The target was a CsbD-like domain-containing protein from Streptococcaceae.

Target sequence: MSEEKFNAKRDQVSGKIKETVGHLTDDKSLEAEGKAEHAKGKIAEVIDEAKDSIKGFVDHLSGKDKKE

Starting antibody Fv, numbered sequentially along its heavy (H:) and light (L:) chains: VH: QITLKESGPTLVKPTQTLTLTCTVSGFSLTSYFVNWIRQPPGKALEWLGVISTNGKTLYNAAFMSRLTITKDNSKNQVVLTMNNMDPVDTATYYCARPISIETFGLLLYWGQGTLVTVSS VL: DIQMTQSPSSLSASVGDRVTITCKASQDIIFLLAWYQQKPGKAPKLLIYDASTRATGVPDRFSGSGYGTDFTFTISSLQPEDIATYFCQQYTDTNPTFGQGTKLEIK

This is the structural model for those sequences.
């Protein structure tokens, strides 16, 4: 797993936990931090998935038949 | 010493309401969340829900229509109420405290559990 | 919901054997996985959390590893008191879920 994919997933998971704990404890700051962190991780995941799709298509065109 | 202990009826008839009390010692209900979990005989544990330090609750979606968790901080008691019991709800019911306040689902301290049988 | 699937469902081993149990998550849980031991008629006991961290007082023959979706629990040298059922559990979202368990017997 790449560092970018790891960080994206970690931010999504950590953000969701913070959002949930913040909500359950009436901590609006923690809840907002969690929502922002989750969104950051989701955006990073979408960008990374787009990179993988472009690379896989390029590798196919160049005659590579297995992903690096 | 941190302890949790479940108490309540061991036999409930179908359609009746189950009420279980978790009595805690060695920690404050204002400092830690308390979870309810059940285990049908020979089957996996199922998380039911959690009550926070402030009394807010989060429930497993599969049970939320008939599940209520409340507490009394001064009595060190957390109460599970589950309506419309069915024989498939036969299980050992546990209350449990998380390892830390920053998580709720990682469970370090468990009560001994109480078997609730739902039958005619 | 995140489904946790354990393998094998049961296993027999001799005292001194190395025992390995696996747990697979239906989606990426990074490292937020715990292992519990449950003896008959008793509540679960937390052994391992965050995939590889032993809880306080847990003997070092118990270990865990893994990341993402595939996790392994190992008993390096099986002892008679280790007869139990072992469960994995994830805690990444609003519905913690448990594996179905692996029953471990001494032969």
């Amino acid at each position: 797993m790449s560092e970018e994919k790891f960080n994206a997933k970690r931010d999504q998971v950590s953000g969701k936990i913070k959002e949930t704990v913040g909500h359950l404890t009436d901590d609006k700051s923690l809840e907002a931090e969690g929502k922002a962190e989750h969104a950051k991780g989701k955006i990073a995941e979408v960008i990374d998935e787009a990179k993988d799709s472009i690379k896989g298509f390029v590798d196919h065109l160049s005659g590579k038949d297995k992903k690096e | 010493q941190i302890t949790l202990k479940e108490s309540g009826p061991t036999l409930v008839k179908p359609t009746q309401t189950l009420t279980l009390t978790c009595t805690v010692s060695g920690f404050s209900l204002t400092s830690y969340f308390v979870n309810w979990i059940r285990q049908p005989p020979g089957k996996a544990l199922e998380w039911l829900g959690v009550i926070s330090t402030n009394g807010k609750t989060l429930y497993n979606a599969a049970f939320m229509s008939r599940l209520t968790i409340t507490k009394d901080n001064s009595k060190n008691q957390v109460v599970l109420t589950m309506n419309n019991m069915d024989p498939v709800d036969t299980a050992t019911y546990y209350c449990a405290r998380p390892i830390s306040i920053e998580t709720f689902g990682l469970l370090l301290y468990w009560g001994q559990g109480t078997l609730v049988t739902v039958s005619s | 919901d995140i489904q946790m699937t354990q393998s094998p469902s049961s296993l027999s081993a001799s005292v001194g054997d190395r025992v390995t149990i696996t747990c697979k998550a239906s989606q990426d849980i990074i490292f937020l996985l715990a292992w519990y031991q449950q003896k008959p008629g008793k509540a679960p006991k937390l052994l391992i959390y965050d995939a590889s961290t032993r809880a306080t007082g847990v003997p070092d023959r118990f270990s865990g590893s893994g990341y993402g979706t595939d996790f392994t629990f190992t008993i390096s040298s099986l002892q008679p008191e280790d007869i139990a059922t072992y469960f994995c559990q994830q805690y990444t979202d609003t519905n913690p879920t448990f594996g179905q368990g692996t029953k471990l017997e001494i032969k």

Every structure and effect on binding described here came from computation, not from an experiment.

## Mutant 1: H:Phe104 and L:Asp28

Leucine in place of H:Phe104, with asparagine in place of L:Asp28, was predicted to leave binding about the same. In CDR-H3, the phenylalanine had rested against target Thr20 and Leu24. Leucine kept Thr20 and traded Leu24 for Val21, another hydrophobic partner, while H:Leu58 also lost touch with Leu24. The asparagine, in CDR-L1, stayed against target Lys9. The starting design remained the baseline.

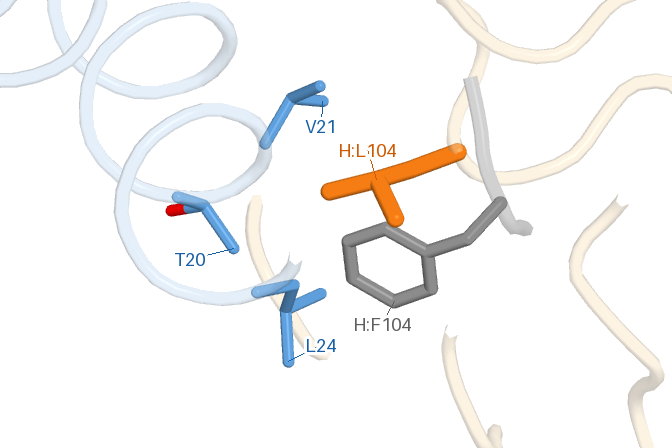
Leucine (orange) in place of H:Phe104 (gray), with target Thr20, Val21 and Leu24 (blue). Throughout, dashed lines are the polar contacts of just the one model drawn; the text follows the consensus of the predictions, so the two can differ.

## Mutant 2: H:Thr53 and L:Asp28

Asparagine in place of both H:Thr53 and L:Asp28 was predicted to be harmless, but no help. Position 53, in CDR-H2, went from grazing target Thr25 to grazing Leu24 as well. L:Asn28 reached target Met1 alongside Lys9, while H:Leu58 again lost Leu24. Neither mutation was kept.

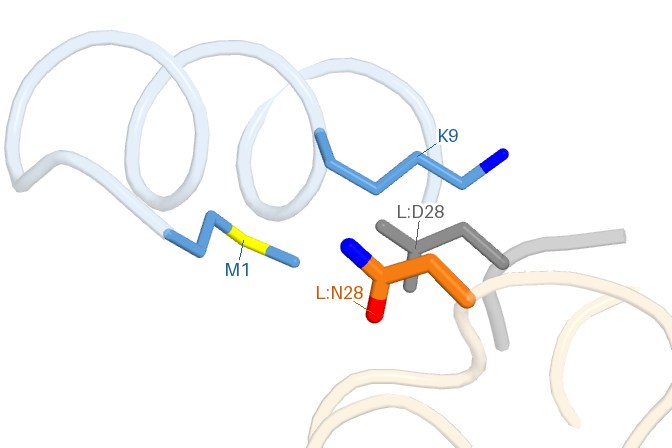
Asparagine in place of L:Asp28, with target Met1 and Lys9.

## Mutant 3: H:Asn54 and L:Thr92

Threonine in place of H:Asn54 and alanine in place of L:Thr92 were together predicted to boost binding. The asparagine had hydrogen-bonded to the backbone of target Thr25. Threonine bonded to the backbone of Leu24 instead and lay against Thr25 and Asp26, while H:Lys56 lost its packing against Asp26 but kept their salt bridge. In CDR-L3, the smaller alanine only brushed target Val13. Neither mutation could be credited alone, and both entered the baseline.

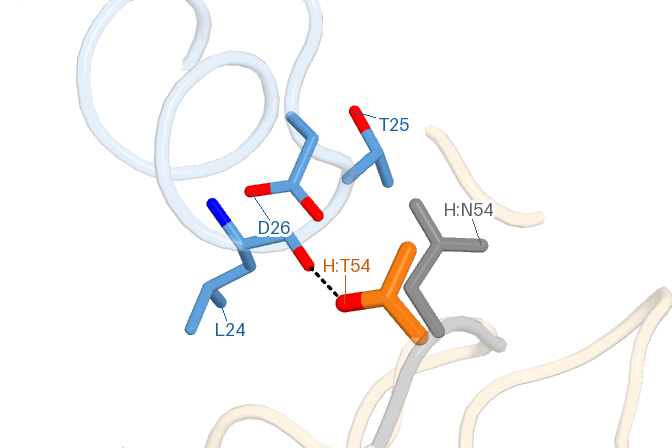
Threonine in place of H:Asn54, with target Leu24, Thr25 and Asp26.

## Mutant 4: H:Thr54

With tyrosine in place of H:Thr54, the antibody was expected to be a much weaker binder. Tyrosine still touched target Thr25 and Asp26, but the hydrogen bond to the Leu24 backbone was gone. Its hydroxyl probably sat too far out to do the job of a short polar side chain. Threonine stayed.

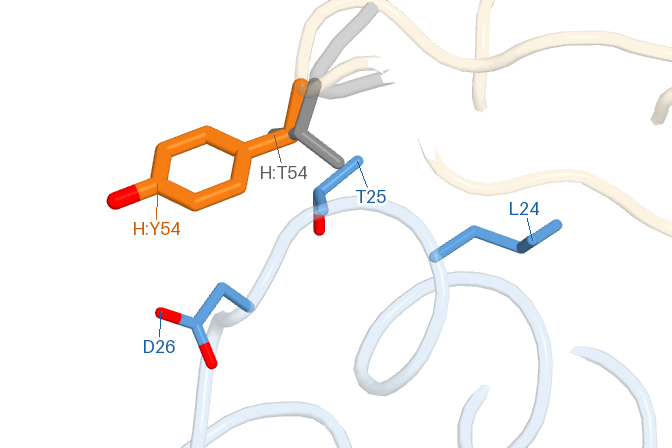
Tyrosine in place of H:Thr54, with target Leu24, Thr25 and Asp26.

## Mutant 5: H:Lys56

Tyrosine in place of H:Lys56 made the antibody far less likely to bind, by the model. Lysine had hydrogen-bonded to the backbone of target His23, leaned on Leu24 and formed a salt bridge with Asp26. The mutant could not be placed reliably on the target, but a neutral ring cannot supply that charge pairing, a plausible reason for the drop. Lysine was retained.

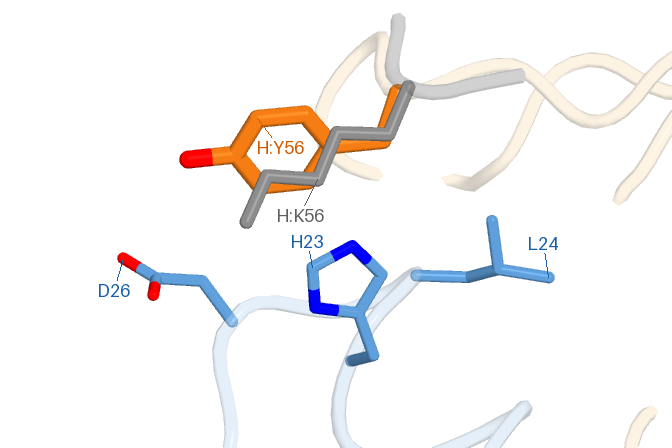
Tyrosine in place of H:Lys56, with target His23, Leu24 and Asp26.

## Mutant 6: H:Phe33 and L:Asp28

Serine in place of H:Phe33, plus glycine in place of L:Asp28, was predicted to diminish binding sharply. No trustworthy complex emerged. The CDR-H1 phenylalanine had covered target Leu24 and Thr25, which a small polar serine could hardly do, although glycine also removed the side chain beside target Lys9. Both mutations were dropped.

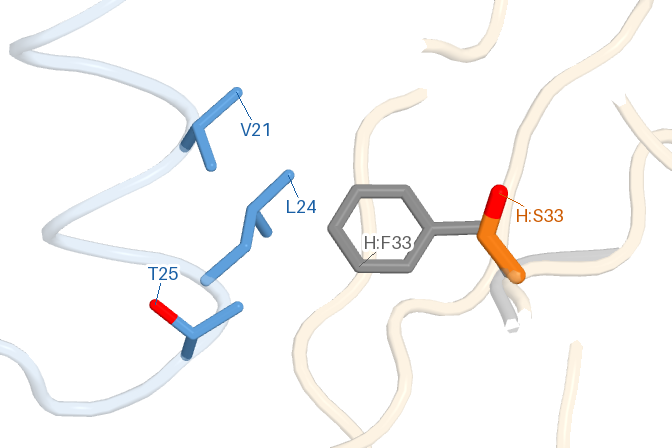
Serine in place of H:Phe33, overlaid on the earlier pose, with target Val21, Leu24 and Thr25.

## Mutant 7: H:Lys56 and L:Asp28

Isoleucine in place of H:Lys56 and methionine in place of L:Asp28 were predicted to be very harmful. The binding geometry was uncertain. Like tyrosine, isoleucine offered no positive charge for target Asp26, though methionine near target Lys9 may have contributed too. The baseline held.

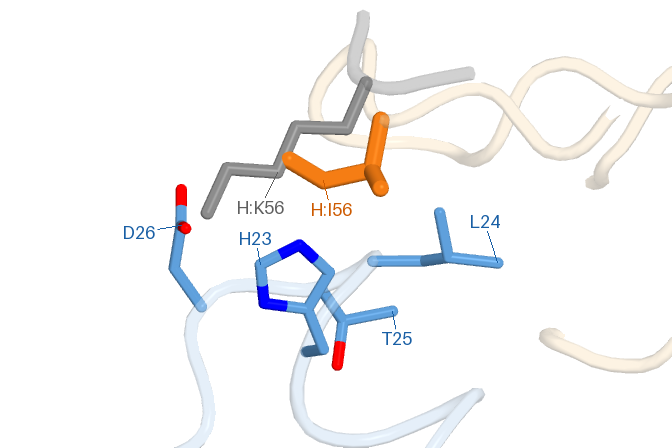
Isoleucine in place of H:Lys56, overlaid on the earlier pose, with target His23, Leu24, Thr25 and Asp26.

## Mutant 8: L:Ile30

Valine in place of L:Ile30 was expected to give a stronger binder. Both side chains nestled against Phe6, Lys9, Arg10 and Val13 on a helical stretch of the target, so the contacts did not explain the gain. Valine, similarly branched but one carbon smaller, may simply have fitted more comfortably. It joined the baseline.

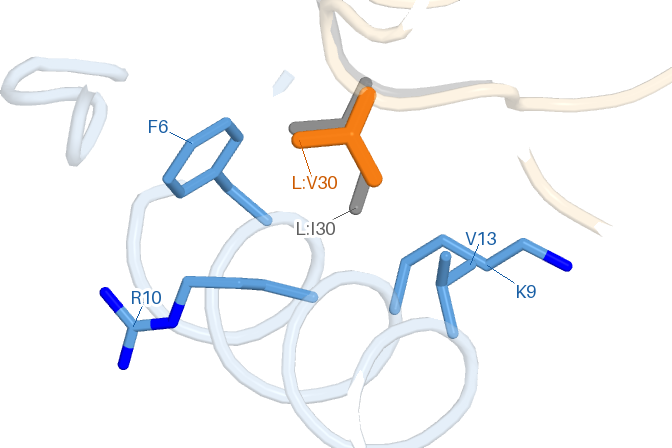
Valine in place of L:Ile30, the old binder overlaid on the new pose, with target Phe6, Lys9, Arg10 and Val13.

## Mutant 9: L:Asp28 and L:Leu32

With serine in place of L:Asp28 and asparagine in place of L:Leu32, the antibody was more likely to bind, by the model. Position 28 still met target Lys9, and position 32 still only skimmed target Val13. Removing a charge and a hydrophobic side chain from CDR-L1 thus changed no partners, leaving the cause unclear. Both mutations were carried forward.

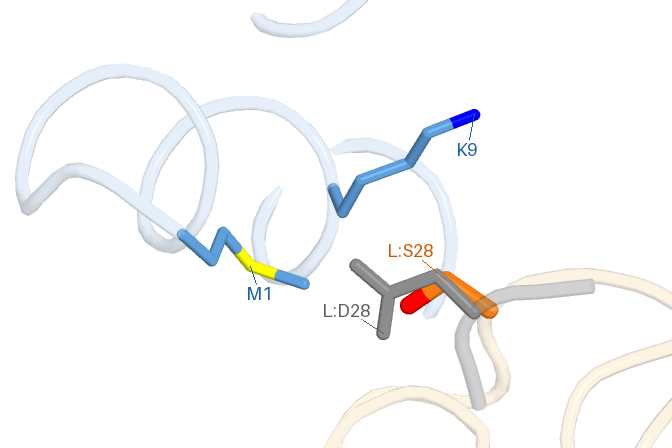
Serine in place of L:Asp28, with target Met1 and Lys9.

## Mutant 10: L:Ala92

Isoleucine in place of L:Ala92 was predicted to diminish binding greatly. Alanine by now sat against target Val13, and so did isoleucine. Elsewhere, however, L:Ser28 lost target Lys9, L:Val30 lost Phe6 and L:Thr94 lost Lys16. The extra bulk seemed to wedge the light chain away from the helix, and alanine stayed.

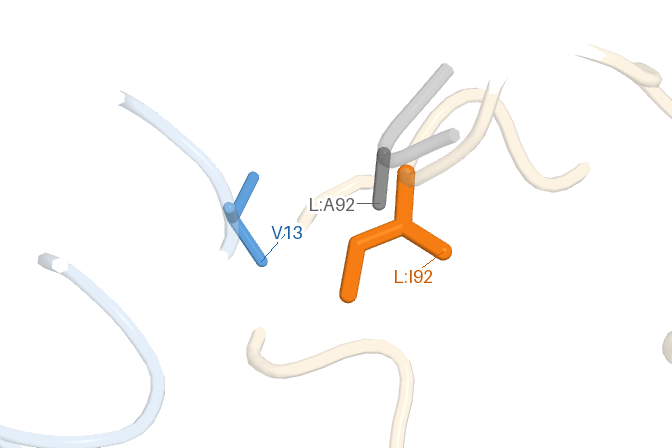
Isoleucine in place of L:Ala92, with target Val13.

## Mutant 11: H:Phe33 and L:Val30

Tyrosine in place of H:Phe33, combined with tryptophan in place of L:Val30, was expected to make a far weaker binder. The model found no convincing arrangement. Tyrosine added a hydroxyl to the ring that had faced target Leu24, and tryptophan put a large double ring where valine had met the helix. Either could have been responsible, and neither was kept.

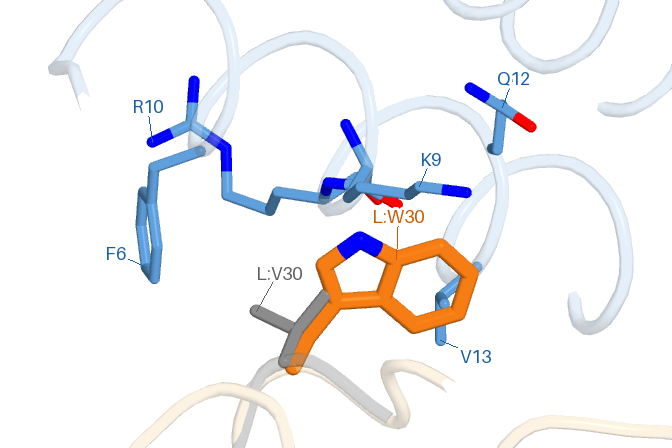
Tryptophan in place of L:Val30, overlaid on the earlier pose, with target Phe6, Lys9, Arg10, Gln12 and Val13.

## Mutant 12: H:Thr54 and L:Val30

Tyrosine in place of H:Thr54 and tryptophan in place of L:Val30 left the antibody much less likely to bind, by the model. There was no dependable structure to inspect. This tyrosine had already been costly alone, where it lost the bond to target Leu24, so the result said little about tryptophan. The baseline was unchanged.

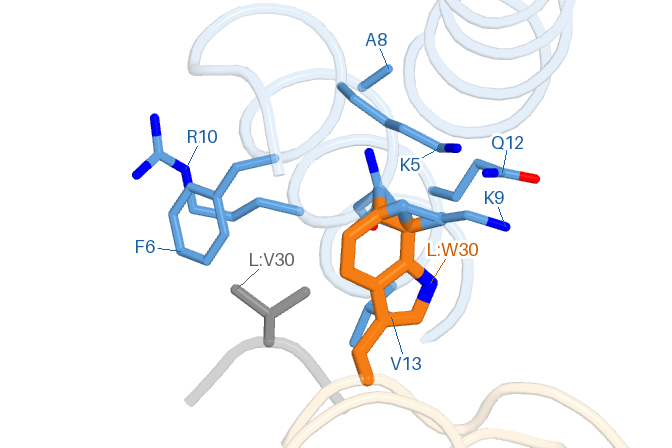
Tryptophan in place of L:Val30, with target residues including Phe6, Lys9, Arg10 and Val13.

## Mutant 13: H:Thr54 and L:Ser28

Asparagine in place of H:Thr54 and aspartate in place of L:Ser28, both starting residues, were predicted to be roughly neutral. The hydrogen bond from position 54 returned to the backbone of target Thr25, H:Lys56 settled against Asp26 again, and position 28 kept Lys9. This hinted that L:Ala92 and L:Asn32 mattered more in mutants 3 and 9, though neither was introduced alone. The baseline kept threonine and serine.

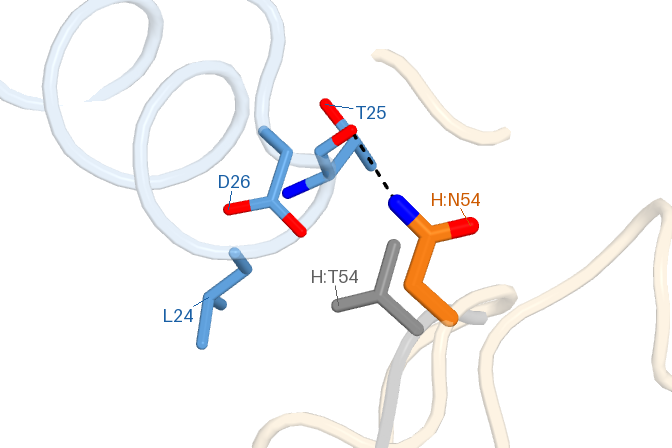
Asparagine in place of H:Thr54, with target Leu24, Thr25 and Asp26.

## Mutant 14: H:Leu58

Phenylalanine in place of H:Leu58 was predicted to be harmful. Both residues pressed against target Leu24, so no lost contact accounted for it. A rigid, flat ring may have matched that spot less well than the branched leucine, which was retained.

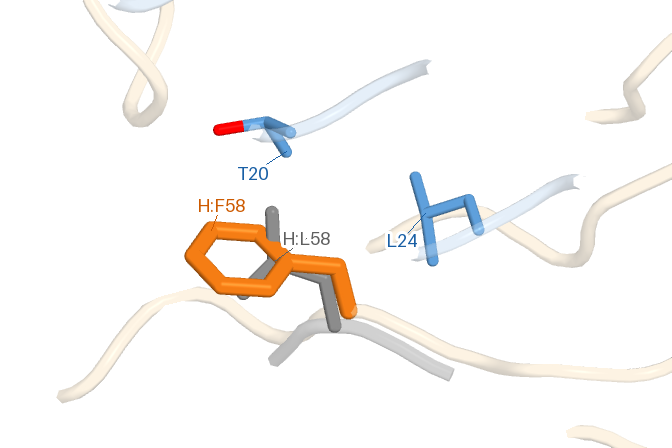
Phenylalanine in place of H:Leu58, with target Thr20 and Leu24.

## Mutant 15: H:Lys56 and L:Thr94

With tyrosine in place of H:Lys56 and tryptophan in place of L:Thr94, a much weaker binder was expected. The complex could not be modelled with confidence. Threonine had touched target Lys16 and Thr20, where tryptophan might have been crowded, but replacing the lysine had caused a large drop by itself. Both mutations were discarded.

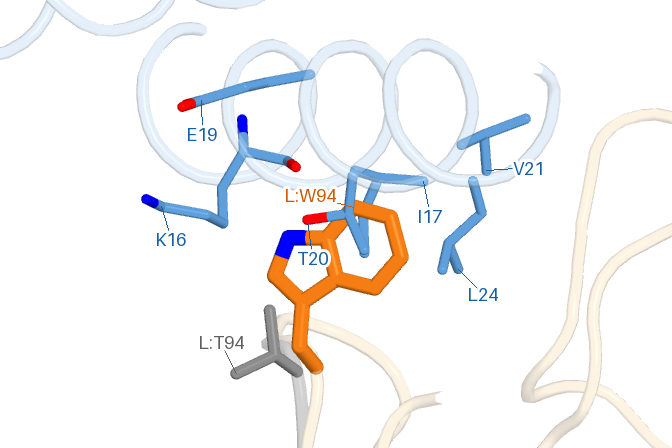
Tryptophan in place of L:Thr94, overlaid on the earlier pose, with target residues including Lys16 and Thr20.

## Mutant 16: H:Thr53 and L:Ala92

Serine in place of H:Thr53, with tyrosine in place of L:Ala92, was predicted to be highly harmful. Its position on the target was unresolved. Since H:Thr53 had scarcely reached target Thr25, the likelier cause was tyrosine's bulk beside target Val13, echoing isoleucine there. The baseline stood.

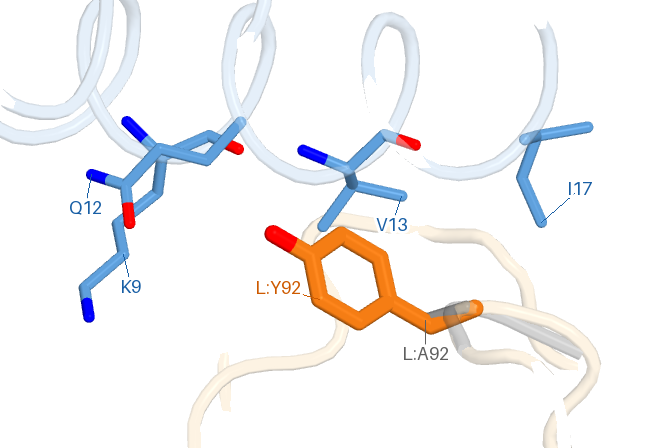
Tyrosine in place of L:Ala92, overlaid on the earlier pose, with target Lys9, Gln12, Val13 and Ile17.

## What the predictions favored

The best design overall was mutant 9: VH: QITLKESGPTLVKPTQTLTLTCTVSGFSLTSYFVNWIRQPPGKALEWLGVISTTGKTLYNAAFMSRLTITKDNSKNQVVLTMNNMDPVDTATYYCARPISIETFGLLLYWGQGTLVTVSS VL: DIQMTQSPSSLSASVGDRVTITCKASQSIVFNLAWYQQKPGKAPKLLIYDASTRATGVPDRFSGSGYGTDFTFTISSLQPEDIATYFCQQYADTNPTFGQGTKLEIK

It differed from the start at H:Thr54, L:Ser28, L:Val30, L:Asn32 and L:Ala92. It was expected to be a far stronger binder, though confidence in its modelled interface was only moderate.

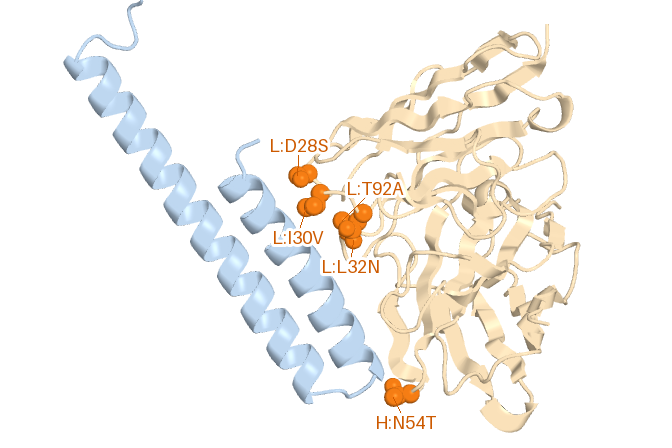
The final complex, with the target pale blue, the binder pale orange and side chains that differ from the start as orange spheres.

On the heavy chain, the predictions favored surrounding target Leu24 with the hydrophobic H:Phe33 and H:Leu58 while hydrogen-bonding to the nearby backbone. Those bonds came from H:Ser52, a short polar threonine or asparagine at H:54, and H:Lys56, whose positive charge also paired with target Asp26. H:Phe104 rested on target Thr20, where leucine appeared acceptable too.

On the light chain, they favored compact side chains against the target helix, namely valine at L:30 and alanine at L:92. L:Phe31 and L:Tyr67 met target Phe6, L:Thr94 met Lys16 and Thr20, and L:28 tolerated serine, aspartate or asparagine.

The clearest things to avoid were tyrosine at H:54 or H:56, isoleucine at L:92 and, less severely, phenylalanine at H:58. Replacing H:Phe33, or putting large aromatics at L:30, L:92 or L:94, also looked unfavorable, but that evidence came only from paired mutations.